Fitting a minibinder to a CatB-related O-acetyltransferase

A helical patch on the CatB-related O-acetyltransferase from Negativicutes poses a problem of mixed chemistry. Hydrophobic side chains, which favor burial, lie beside lysines, whose charged tips need water or an acidic partner. A binder has to accommodate both.

Target sequence: MNLQEKYEVSTKDVLLASAIHTIKGSRTCPDFIYKYSLKKYGHKDNLARYYTEKYSNIPVGKYTWGYRYVRDDIIKSIGSYCSIAIDQLVVPNGHRIDYVSTWNSEIDYPDMKPYVHSTIIGNDVWIGARSIILDNVTIGDGAVIGSGSIITKDVPPYAVVVGANKIIKYRFPDEIIQKLLLMKWWEWDDDKIRESYHLFHDPIKFVDTYSGDMKNGY

Starting design, a helical minibinder of 68 residues: DDDDDEEDERIMMIYFAQAMRIAINQFGPDNEEARQLLDAFEDALDNGEHITADDQDDAFDELLEALQ

This is the structural model for those sequences.
């Protein structure tokens, strides 16, 4: 699937993205293009997401905002319906502490994982302001990262994390979490999601109402 | 809010002009009607004329139609 089709952008948008890249020379989408994309596409934000994948190789799911606040060379992908606040610091973990020296300018580290495009942000993730996120981590679907947190390891789906990767709770009981993960409501057609908004305040009723939409034991 | 929109529209004229140049180079580099449309748009930009976002979209549509 080509990117124009994937993001449902017009030929004018494709040409405009190319013009912006030619003039700015940047993989980072300019702030005013987010305003334009919001005006034309609403919160789905098709043009700015297209630009981001085209020039940074980072897929961004529908209705996510704040993806411009994360470092483009470390992030692999960002899911749908995320809320990413300002001042994120995404950093590589590119030094060994078990070698004689931590200095790596002339030392081969054969067992070190590459940091480029290594960190995954799932769907429906909320990341509070001024978080620190290392390379090679996965933030699971539905997770909440409290402001000022330091994420050094994977975050399980629907976990609420504060401080140094400390899980203080999960958003829902395990049964509801498992059903939400099977339903993957963020993948539904926009009309179906909008029709379900009236149940978003009641996760149990939401799951009970839509559980019959699952296939083969979902 | 109105001042932000007008400034954004002026900045966008720069990008639309470049997008129109890219379209001509890609789809019809010898198309004289499209070149005249681009020249008029660039003259407006050079003279400091303000063109609304809707009128910029219309100009781009007209240029693309000329290239078909």
């Amino acid at each position: 699937m080509n990117l124009q089709e994937k993001y449902e952008v017009s030929t004018k948008d494709v040409l405009l993205a190319s013009a912006i890249h030619t003039i700015k020379g940047s993989r980072t989408c300019p702030d005013f293009i987010y305003k334009y994309s919001l005006k034309k596409y609403g919160h789905k934000d098709n043009l700015a997401r297209y630009y981001t994948e085209k020039y940074s190789n980072i897929p961004v799911g529908k209705y996510t905002w704040g993806y411009r606040y994360v470092r483009d060379d470390i992030i692999k992908s960002i899911g749908s319906y995320c809320s990413i606040a300002i001042d994120q610091l995404v950093v590589p973990n590119g030094h060994r502490i078990d070698y004689v020296s931590t200095w790596n300018s002339e030392i081969d580290y054969p067992d070190m994982k590459p940091y480029v495009h290594s960190t995954i942000i799932g769907n429906d993730v909320w990341i509070g302001a001024r978080s620190i996120i290392l390379d090679n981590v996965t933030i699971g679907d539905g997770a909440v990262i409290g402001s000022g947190s330091i994420i050094t390891k994977d975050v399980p789906p629907y976990a609420v994390v504060v401080g140094a990767n400390k899980i203080i709770k999960y958003r829902f009981p395990d049964e509801i979490i498992q059903k939400l993960l099977l339903m993957k409501w963020w993948e539904w057609d926009d009309d179906k999601i909008r029709e379900s908004y009236h149940l978003f305040h009641d996760p149990i009723k939401f799951v009970d109402t839509y559980s019959g939409d699952m296939k083969n034991g979902y | 809010d109105d001042d932000d929109d007008e400034e954004d529209e002026r900045i966008m004229m720069i990008y639309f002009a470049q997008a129109m140049r890219i379209a001509i180079n890609q789809f019809g580099p010898d198309n004289e009607e499209a070149r005249q449309l681009l020249d008029a748009f660039e003259d407006a930009l050079d003279n400091g004329e303000h063109i609304t976002a809707d009128d910029q979209d219309d100009a781009f549509d007209e240029l693309l139609e000329a290239l078909q």

Every structure and binding outcome here comes from computation, and none has been measured. Each round applies its swaps to the parent sequence, meaning the best design so far, and swap names always refer to the binder.

Q: What does p.Ala19Leu + p.Asp61Ser, in helices 1 and 3, do to the starting design?

A: It is predicted to diminish binding sharply. In the parent sequence, binder Ala19 rests against target Leu15, while binder Asp61 lies along target Lys12 and forms a salt bridge with it. The variant has no reliable bound arrangement, so its contacts are unknown. Crowding by leucine and loss of the charge pair are both plausible causes. Neither swap is kept.

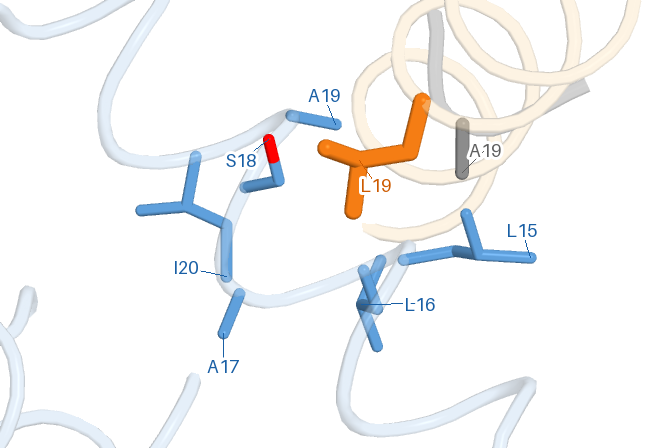
The p.Ala19Leu swap, overlaid on the parent's pose near target Leu15, Leu16 and Ala19, with the old side chain gray, the new one orange and target residues blue. In every panel, a dashed line is a polar contact in that particular model; the description keeps to bonds found in a majority of the models.

Q: How does p.Asp8Leu + p.Gln18Glu, both in helix 1, fare?

A: This pair is predicted to boost binding. Binder position 8 gives up a salt bridge to target Lys35, and its new leucine nestles against target Lys35, Tyr36 and Lys39. An aromatic ring and the hydrocarbon stems of lysines plausibly suit a nonpolar neighbor. Binder Glu18 touches target Ala19 and Ile23, as the glutamine does. Elsewhere, binder Asp5 gains a salt bridge to target Lys39, and binder Met12 reaches target Ile33. Neither swap can be credited alone, and both enter the parent sequence.

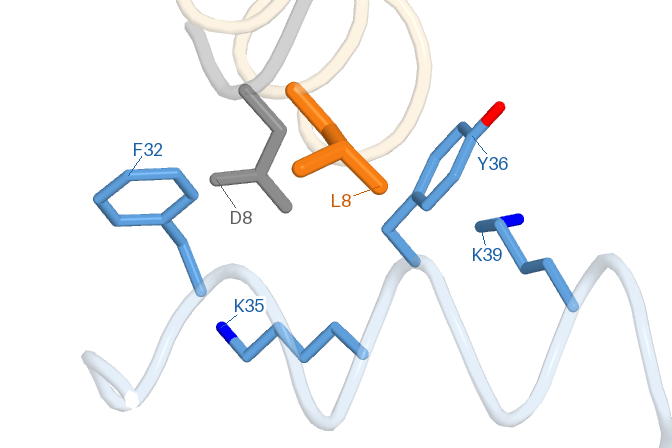
The p.Asp8Leu swap among target Phe32, Lys35, Tyr36 and Lys39.

Q: What follows from p.Asp5Glu + p.Phe60Trp?

A: A large drop in binding is predicted, and the parent sequence stands. There, binder Asp5 pairs with target Lys39, and binder Phe60, in helix 3, covers target Lys12 and Leu15. Both swaps keep the general chemistry but add size, which might upset the fit. The variant's placement is too uncertain to show whether it does.

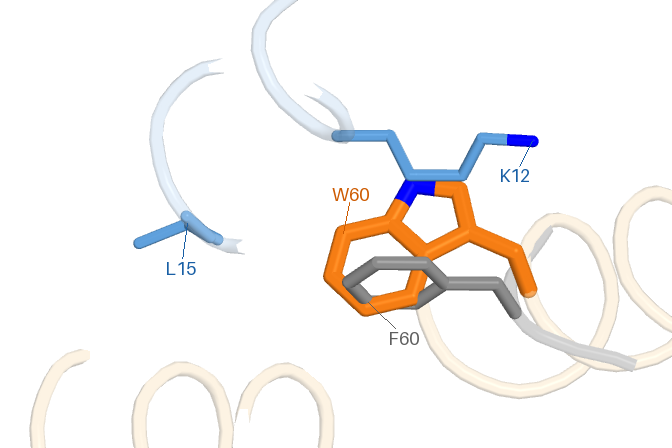
The p.Phe60Trp swap beside target Lys12 and Leu15.

Q: What is the effect of p.Tyr15Leu + p.Ala23Ile, within helix 1?

A: These swaps are predicted to diminish binding greatly and are dropped. Binder Tyr15 spreads across target Ile20, Ile23, Lys24 and Phe32, while binder Ala23 meets target Leu15. No dependable complex emerges after the change. Leucine may cover less surface than the ring, and branched isoleucine may need more room than position 23 offers.

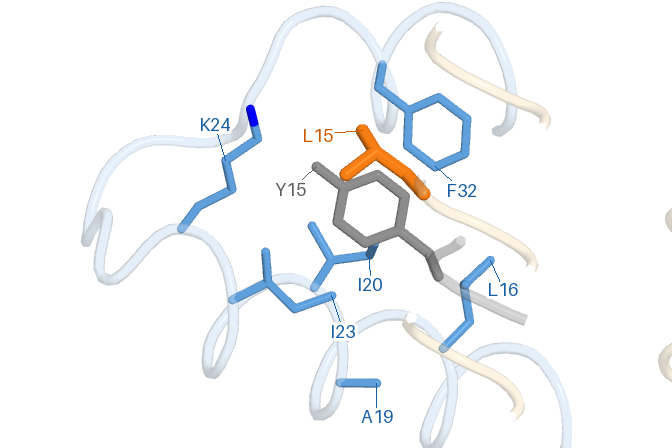
The p.Tyr15Leu swap with target Ile20, Ile23, Lys24 and Phe32.

Q: How does the design respond to p.Ile11Leu + p.Phe60Lys?

A: Predicted binding falls steeply, so the parent sequence is retained. Its Ile11, in helix 1, leans on target Phe32, and its Phe60 on target Lys12 and Leu15. The replacements cannot be placed reliably. A new lysine could repel target Lys12, though the altered branching at binder position 11 could also matter.

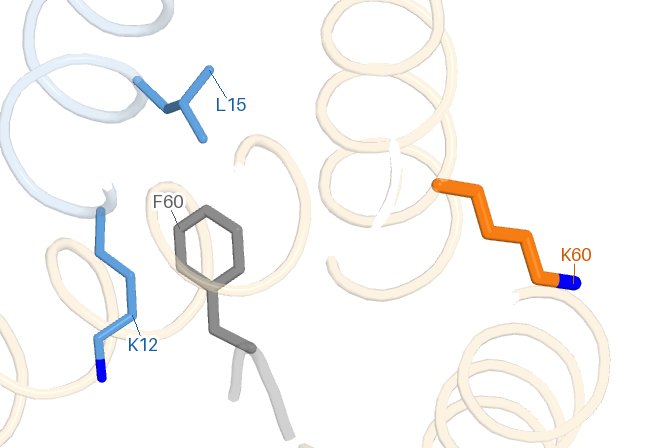
The p.Phe60Lys swap, overlaid on the parent's pose beside target Lys12 and Leu15.

Q: Where does p.Glu18His + p.Asp57Pro lead?

A: The combination is predicted to diminish binding severely and is set aside. Binder Glu18 lies against target Ala19 and Ile23, and binder Asp57, in helix 3, bridges to target Lys12. Proline removes that charge and lacks the backbone amide hydrogen used in helical bonding. That is a possible cause, but without a trustworthy complex the histidine remains a suspect too.

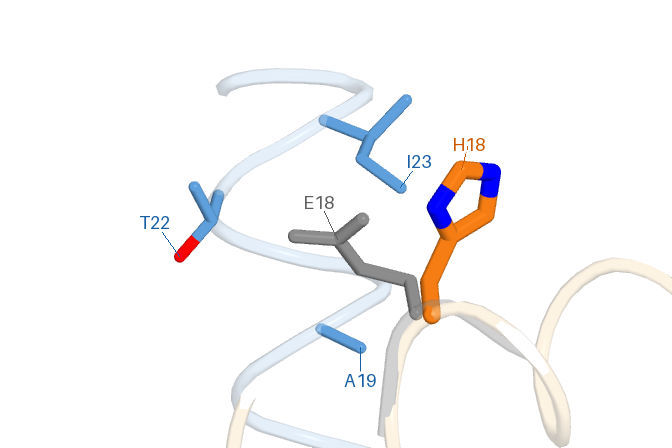
The p.Glu18His swap near target Ala19, Thr22 and Ile23.

Q: What happens with p.Ile11Gln + p.Phe60Val?

A: Binding is predicted to be much diminished, and neither swap carries forward. Glutamine puts a polar group where binder Ile11 meets target Phe32, and valine shortens the side chain facing target Lys12 and Leu15. The variant finds no clear position on the target, perhaps because both helices lose hydrophobic surface.

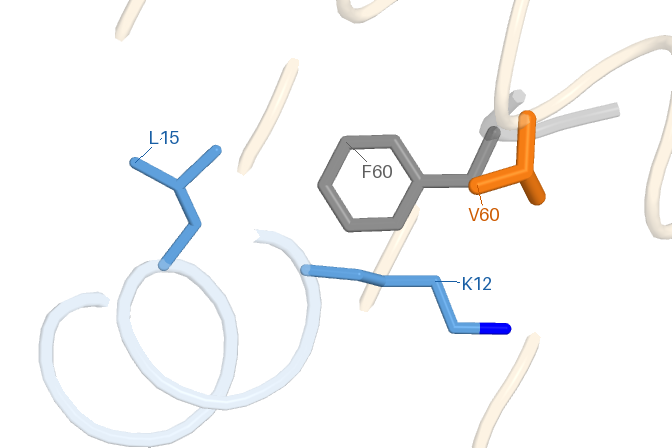
The p.Phe60Val swap next to target Lys12 and Leu15.

Q: How does p.Phe16Gly + p.Asp57Gln compare with the parent sequence?

A: It is predicted to diminish binding heavily and is discarded. Binder Phe16, in helix 1, sits against target Leu16 and Tyr36. Glycine deletes that ring and tends to loosen helices, while neutral glutamine cannot reproduce the salt bridge from binder Asp57 to target Lys12. Either loss might explain why no convincing interface appears.

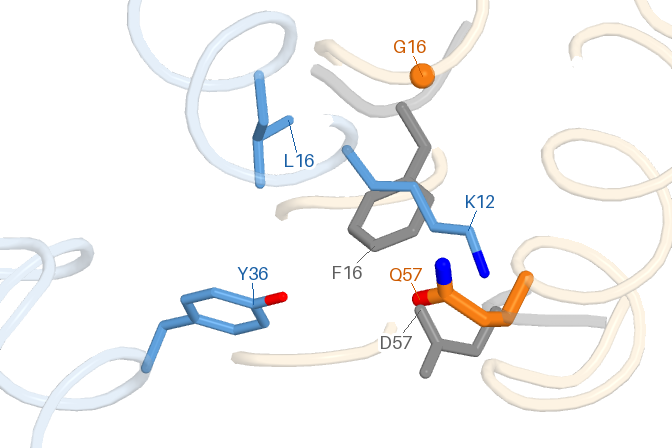
The p.Phe16Gly + p.Asp57Gln swaps with target Lys12, Leu16 and Tyr36.

Q: What comes of p.Ala23Tyr + p.Leu64Phe?

A: Far weaker binding is predicted, leaving the parent sequence in place. Binder Ala23 adjoins target Leu15, and binder Leu64, in helix 3, touches target Lys12. Aromatic rings at these positions may hold the helices away from the target, although the variant's geometry is too doubtful to confirm a clash.

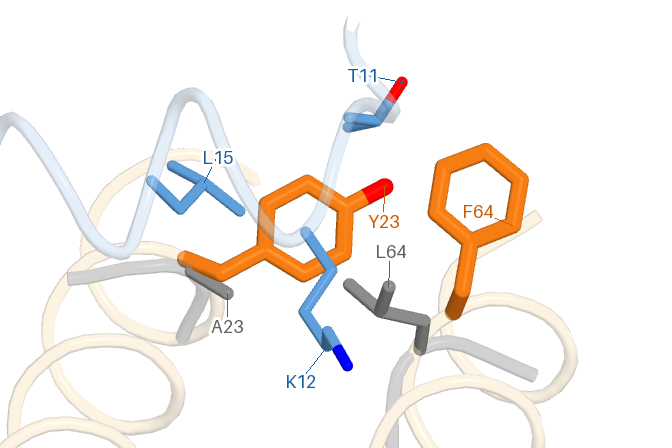
The p.Ala23Tyr + p.Leu64Phe swaps around target Thr11, Lys12 and Leu15.

Q: What does p.Ile22Asn + p.Asp57Glu do?

A: This round is predicted to diminish binding substantially and is not adopted. Binder Ile22, in helix 1, covers target Ser18 and Ala19, and binder Asp57 pairs with target Lys12. The new contacts are unresolved. Asparagine may be costly to bury, while glutamate keeps the charge but might carry it too far for the same salt bridge.

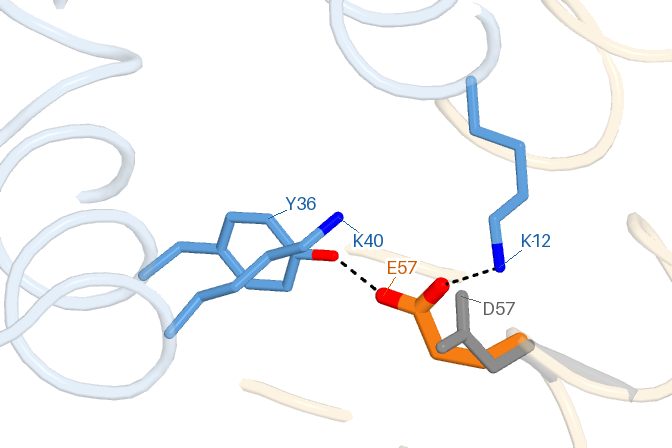
The p.Asp57Glu swap with target Lys12, Tyr36 and Lys40.

Q: How does p.Ala19Tyr + p.Phe27Leu, along helix 1, turn out?

A: The prediction is greatly diminished binding, so both swaps are left behind. Binder Ala19 and Phe27 each touch target Leu15, whereas the variant yields no credible docking. As in the first round, a larger residue at binder position 19 accompanies the loss. This suggests tight space, though neither round isolates that position.

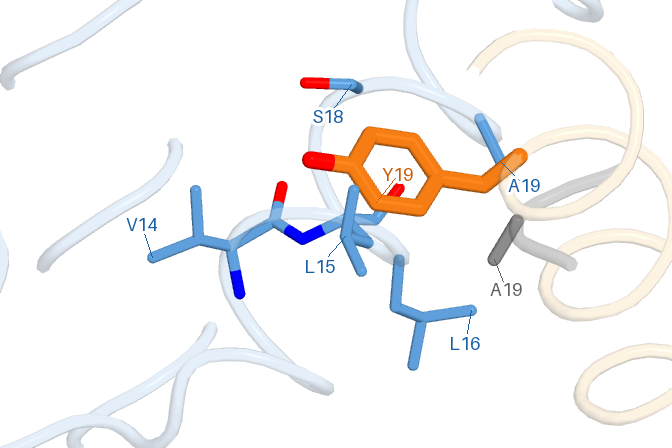
The p.Ala19Tyr swap, overlaid on the parent's pose near target Leu15, Leu16 and Ala19.

Q: What results from p.Asp57Gln + p.Leu64Gly, both in helix 3?

A: Together they are predicted to diminish binding drastically, and the parent sequence stays. Both original residues engage target Lys12, the aspartate through charge and the leucine through packing. Removing the acid and the nonpolar side chain plausibly releases this helix, but no firm bound model is available to check.

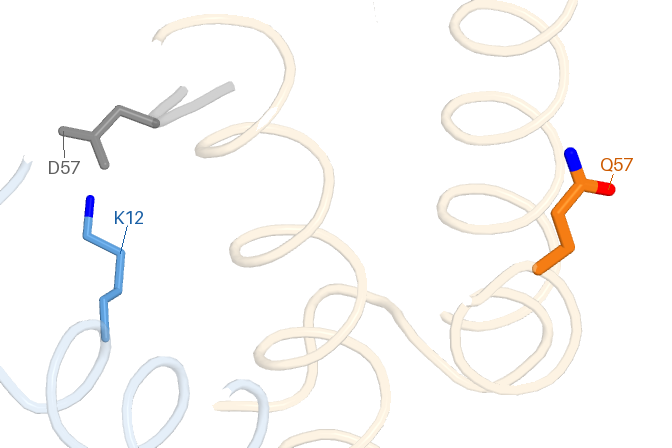
The p.Asp57Gln swap, overlaid on the parent's pose beside target Lys12.

Q: How does p.Leu8Trp + p.Ala23Phe affect the design?

A: Modelled binding drops a long way, and the pair is rejected. Binder Leu8 fits against target Lys35, Tyr36 and Lys39, and binder Ala23 against target Leu15. Where the new rings would sit is uncertain. Isoleucine, tyrosine and phenylalanine at binder position 23 all accompany large losses, which points to crowding, although tryptophan may contribute here.

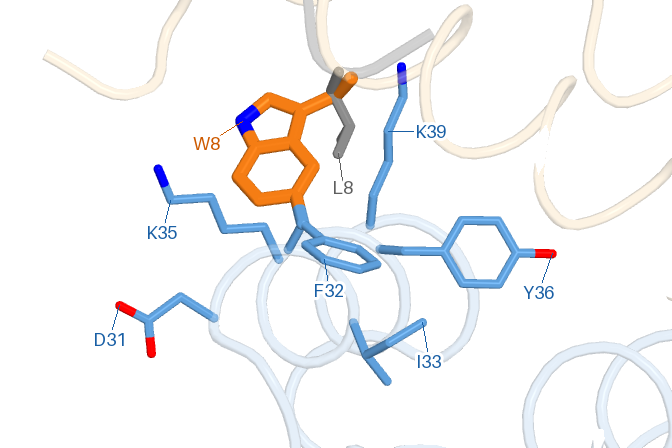
The p.Leu8Trp swap among target Phe32, Lys35, Tyr36 and Lys39.

Q: What happens with p.Phe27Trp + p.Phe60Leu?

A: The pair is predicted to boost binding and joins the parent sequence. Binder Trp27 keeps the phenylalanine's contact with target Leu15. Binder Leu60 still touches target Lys12 but, unlike Phe60, does not reach target Leu15, which binder Leu64 now contacts. A larger ring on one helix and a smaller side chain on the other may improve packing around that leucine, though their separate effects are unknown. Among the replacements at position 60, leucine may work because it is uncharged, slimmer than tryptophan and longer than valine.

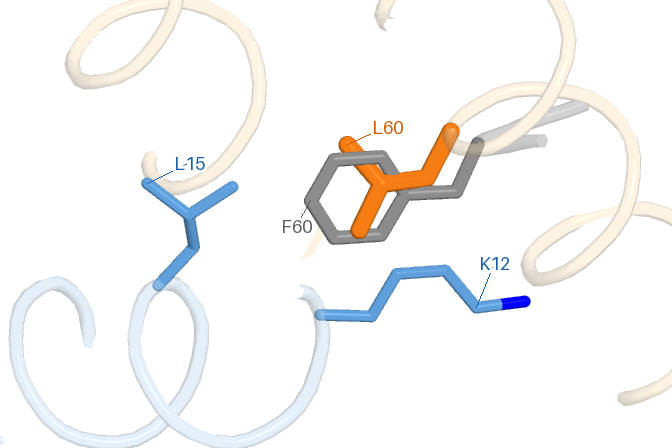
The p.Phe60Leu swap beside target Lys12 and Leu15.

Q: What is the effect of p.Asp4Glu + p.Met13Ala, in helix 1?

A: It is predicted to leave binding essentially unchanged, and the parent sequence is kept. Binder position 4 forms a salt bridge with target Lys35 using either acid, and neither methionine nor alanine at binder position 13 touches the target consistently. The similar outcome probably reflects these unchanged roles.

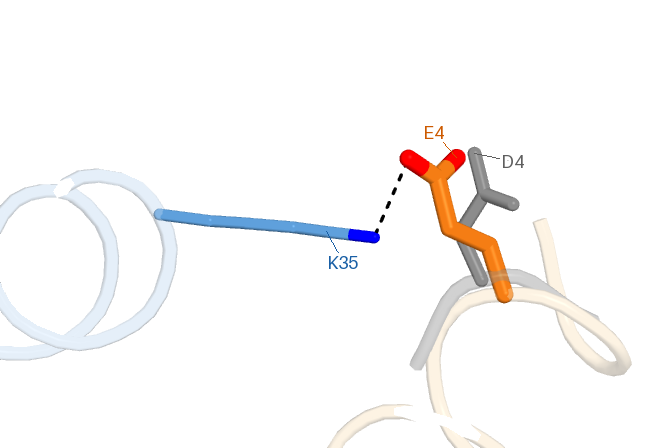
The p.Asp4Glu swap next to target Lys35.

The best design overall comes from round 14 and carries p.Asp8Leu + p.Gln18Glu + p.Phe27Trp + p.Phe60Leu. Together these swaps are predicted to boost binding greatly over the start, with a confidently modelled interface.

Final sequence: DDDDDEELERIMMIYFAEAMRIAINQWGPDNEEARQLLDAFEDALDNGEHITADDQDDALDELLEALQ

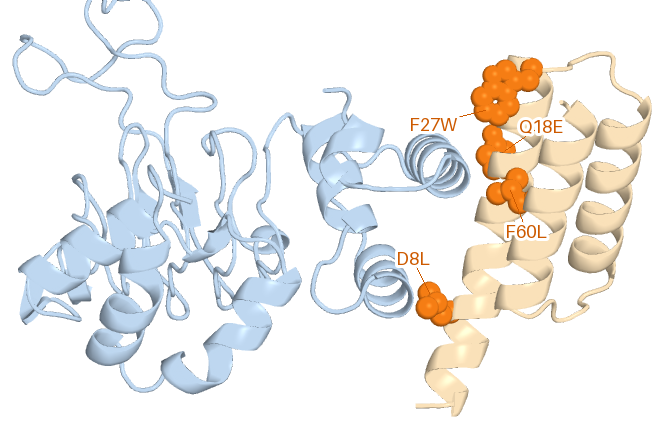
The whole final complex, with the target pale blue, the binder pale orange and side chains that differ from the start as orange spheres.

Against this target, the predictions favor a largely hydrophobic face on helix 1. Binder Leu8, Ile11 and Met12 gather around target Phe32, with Leu8 and Met12 also reaching target Tyr36. Binder Tyr15 lays a broad ring across target Ile20 and Ile23, binder Phe16 meets target Leu16, and binder Glu18 borders target Ala19 and Ile23. Target Leu15 is surrounded by small alanines at binder positions 19 and 23 and the larger binder Ile22, Trp27 and Leu64.

The predictions also favor acids facing the target's lysines: binder Asp4 or Glu4 for Lys35, Asp5 for Lys39, and Asp57 and Asp61 for Lys12, with a medium-sized nonpolar residue at position 60 alongside. Because every swap comes with a partner, the cautions are inferences. The predictions favor designs that avoid bulk at binder positions 19 and 23, polar groups at 11 and 22, loss of the rings at 15 and 16, positive charge at 60, and replacement of the aspartates facing target Lys12.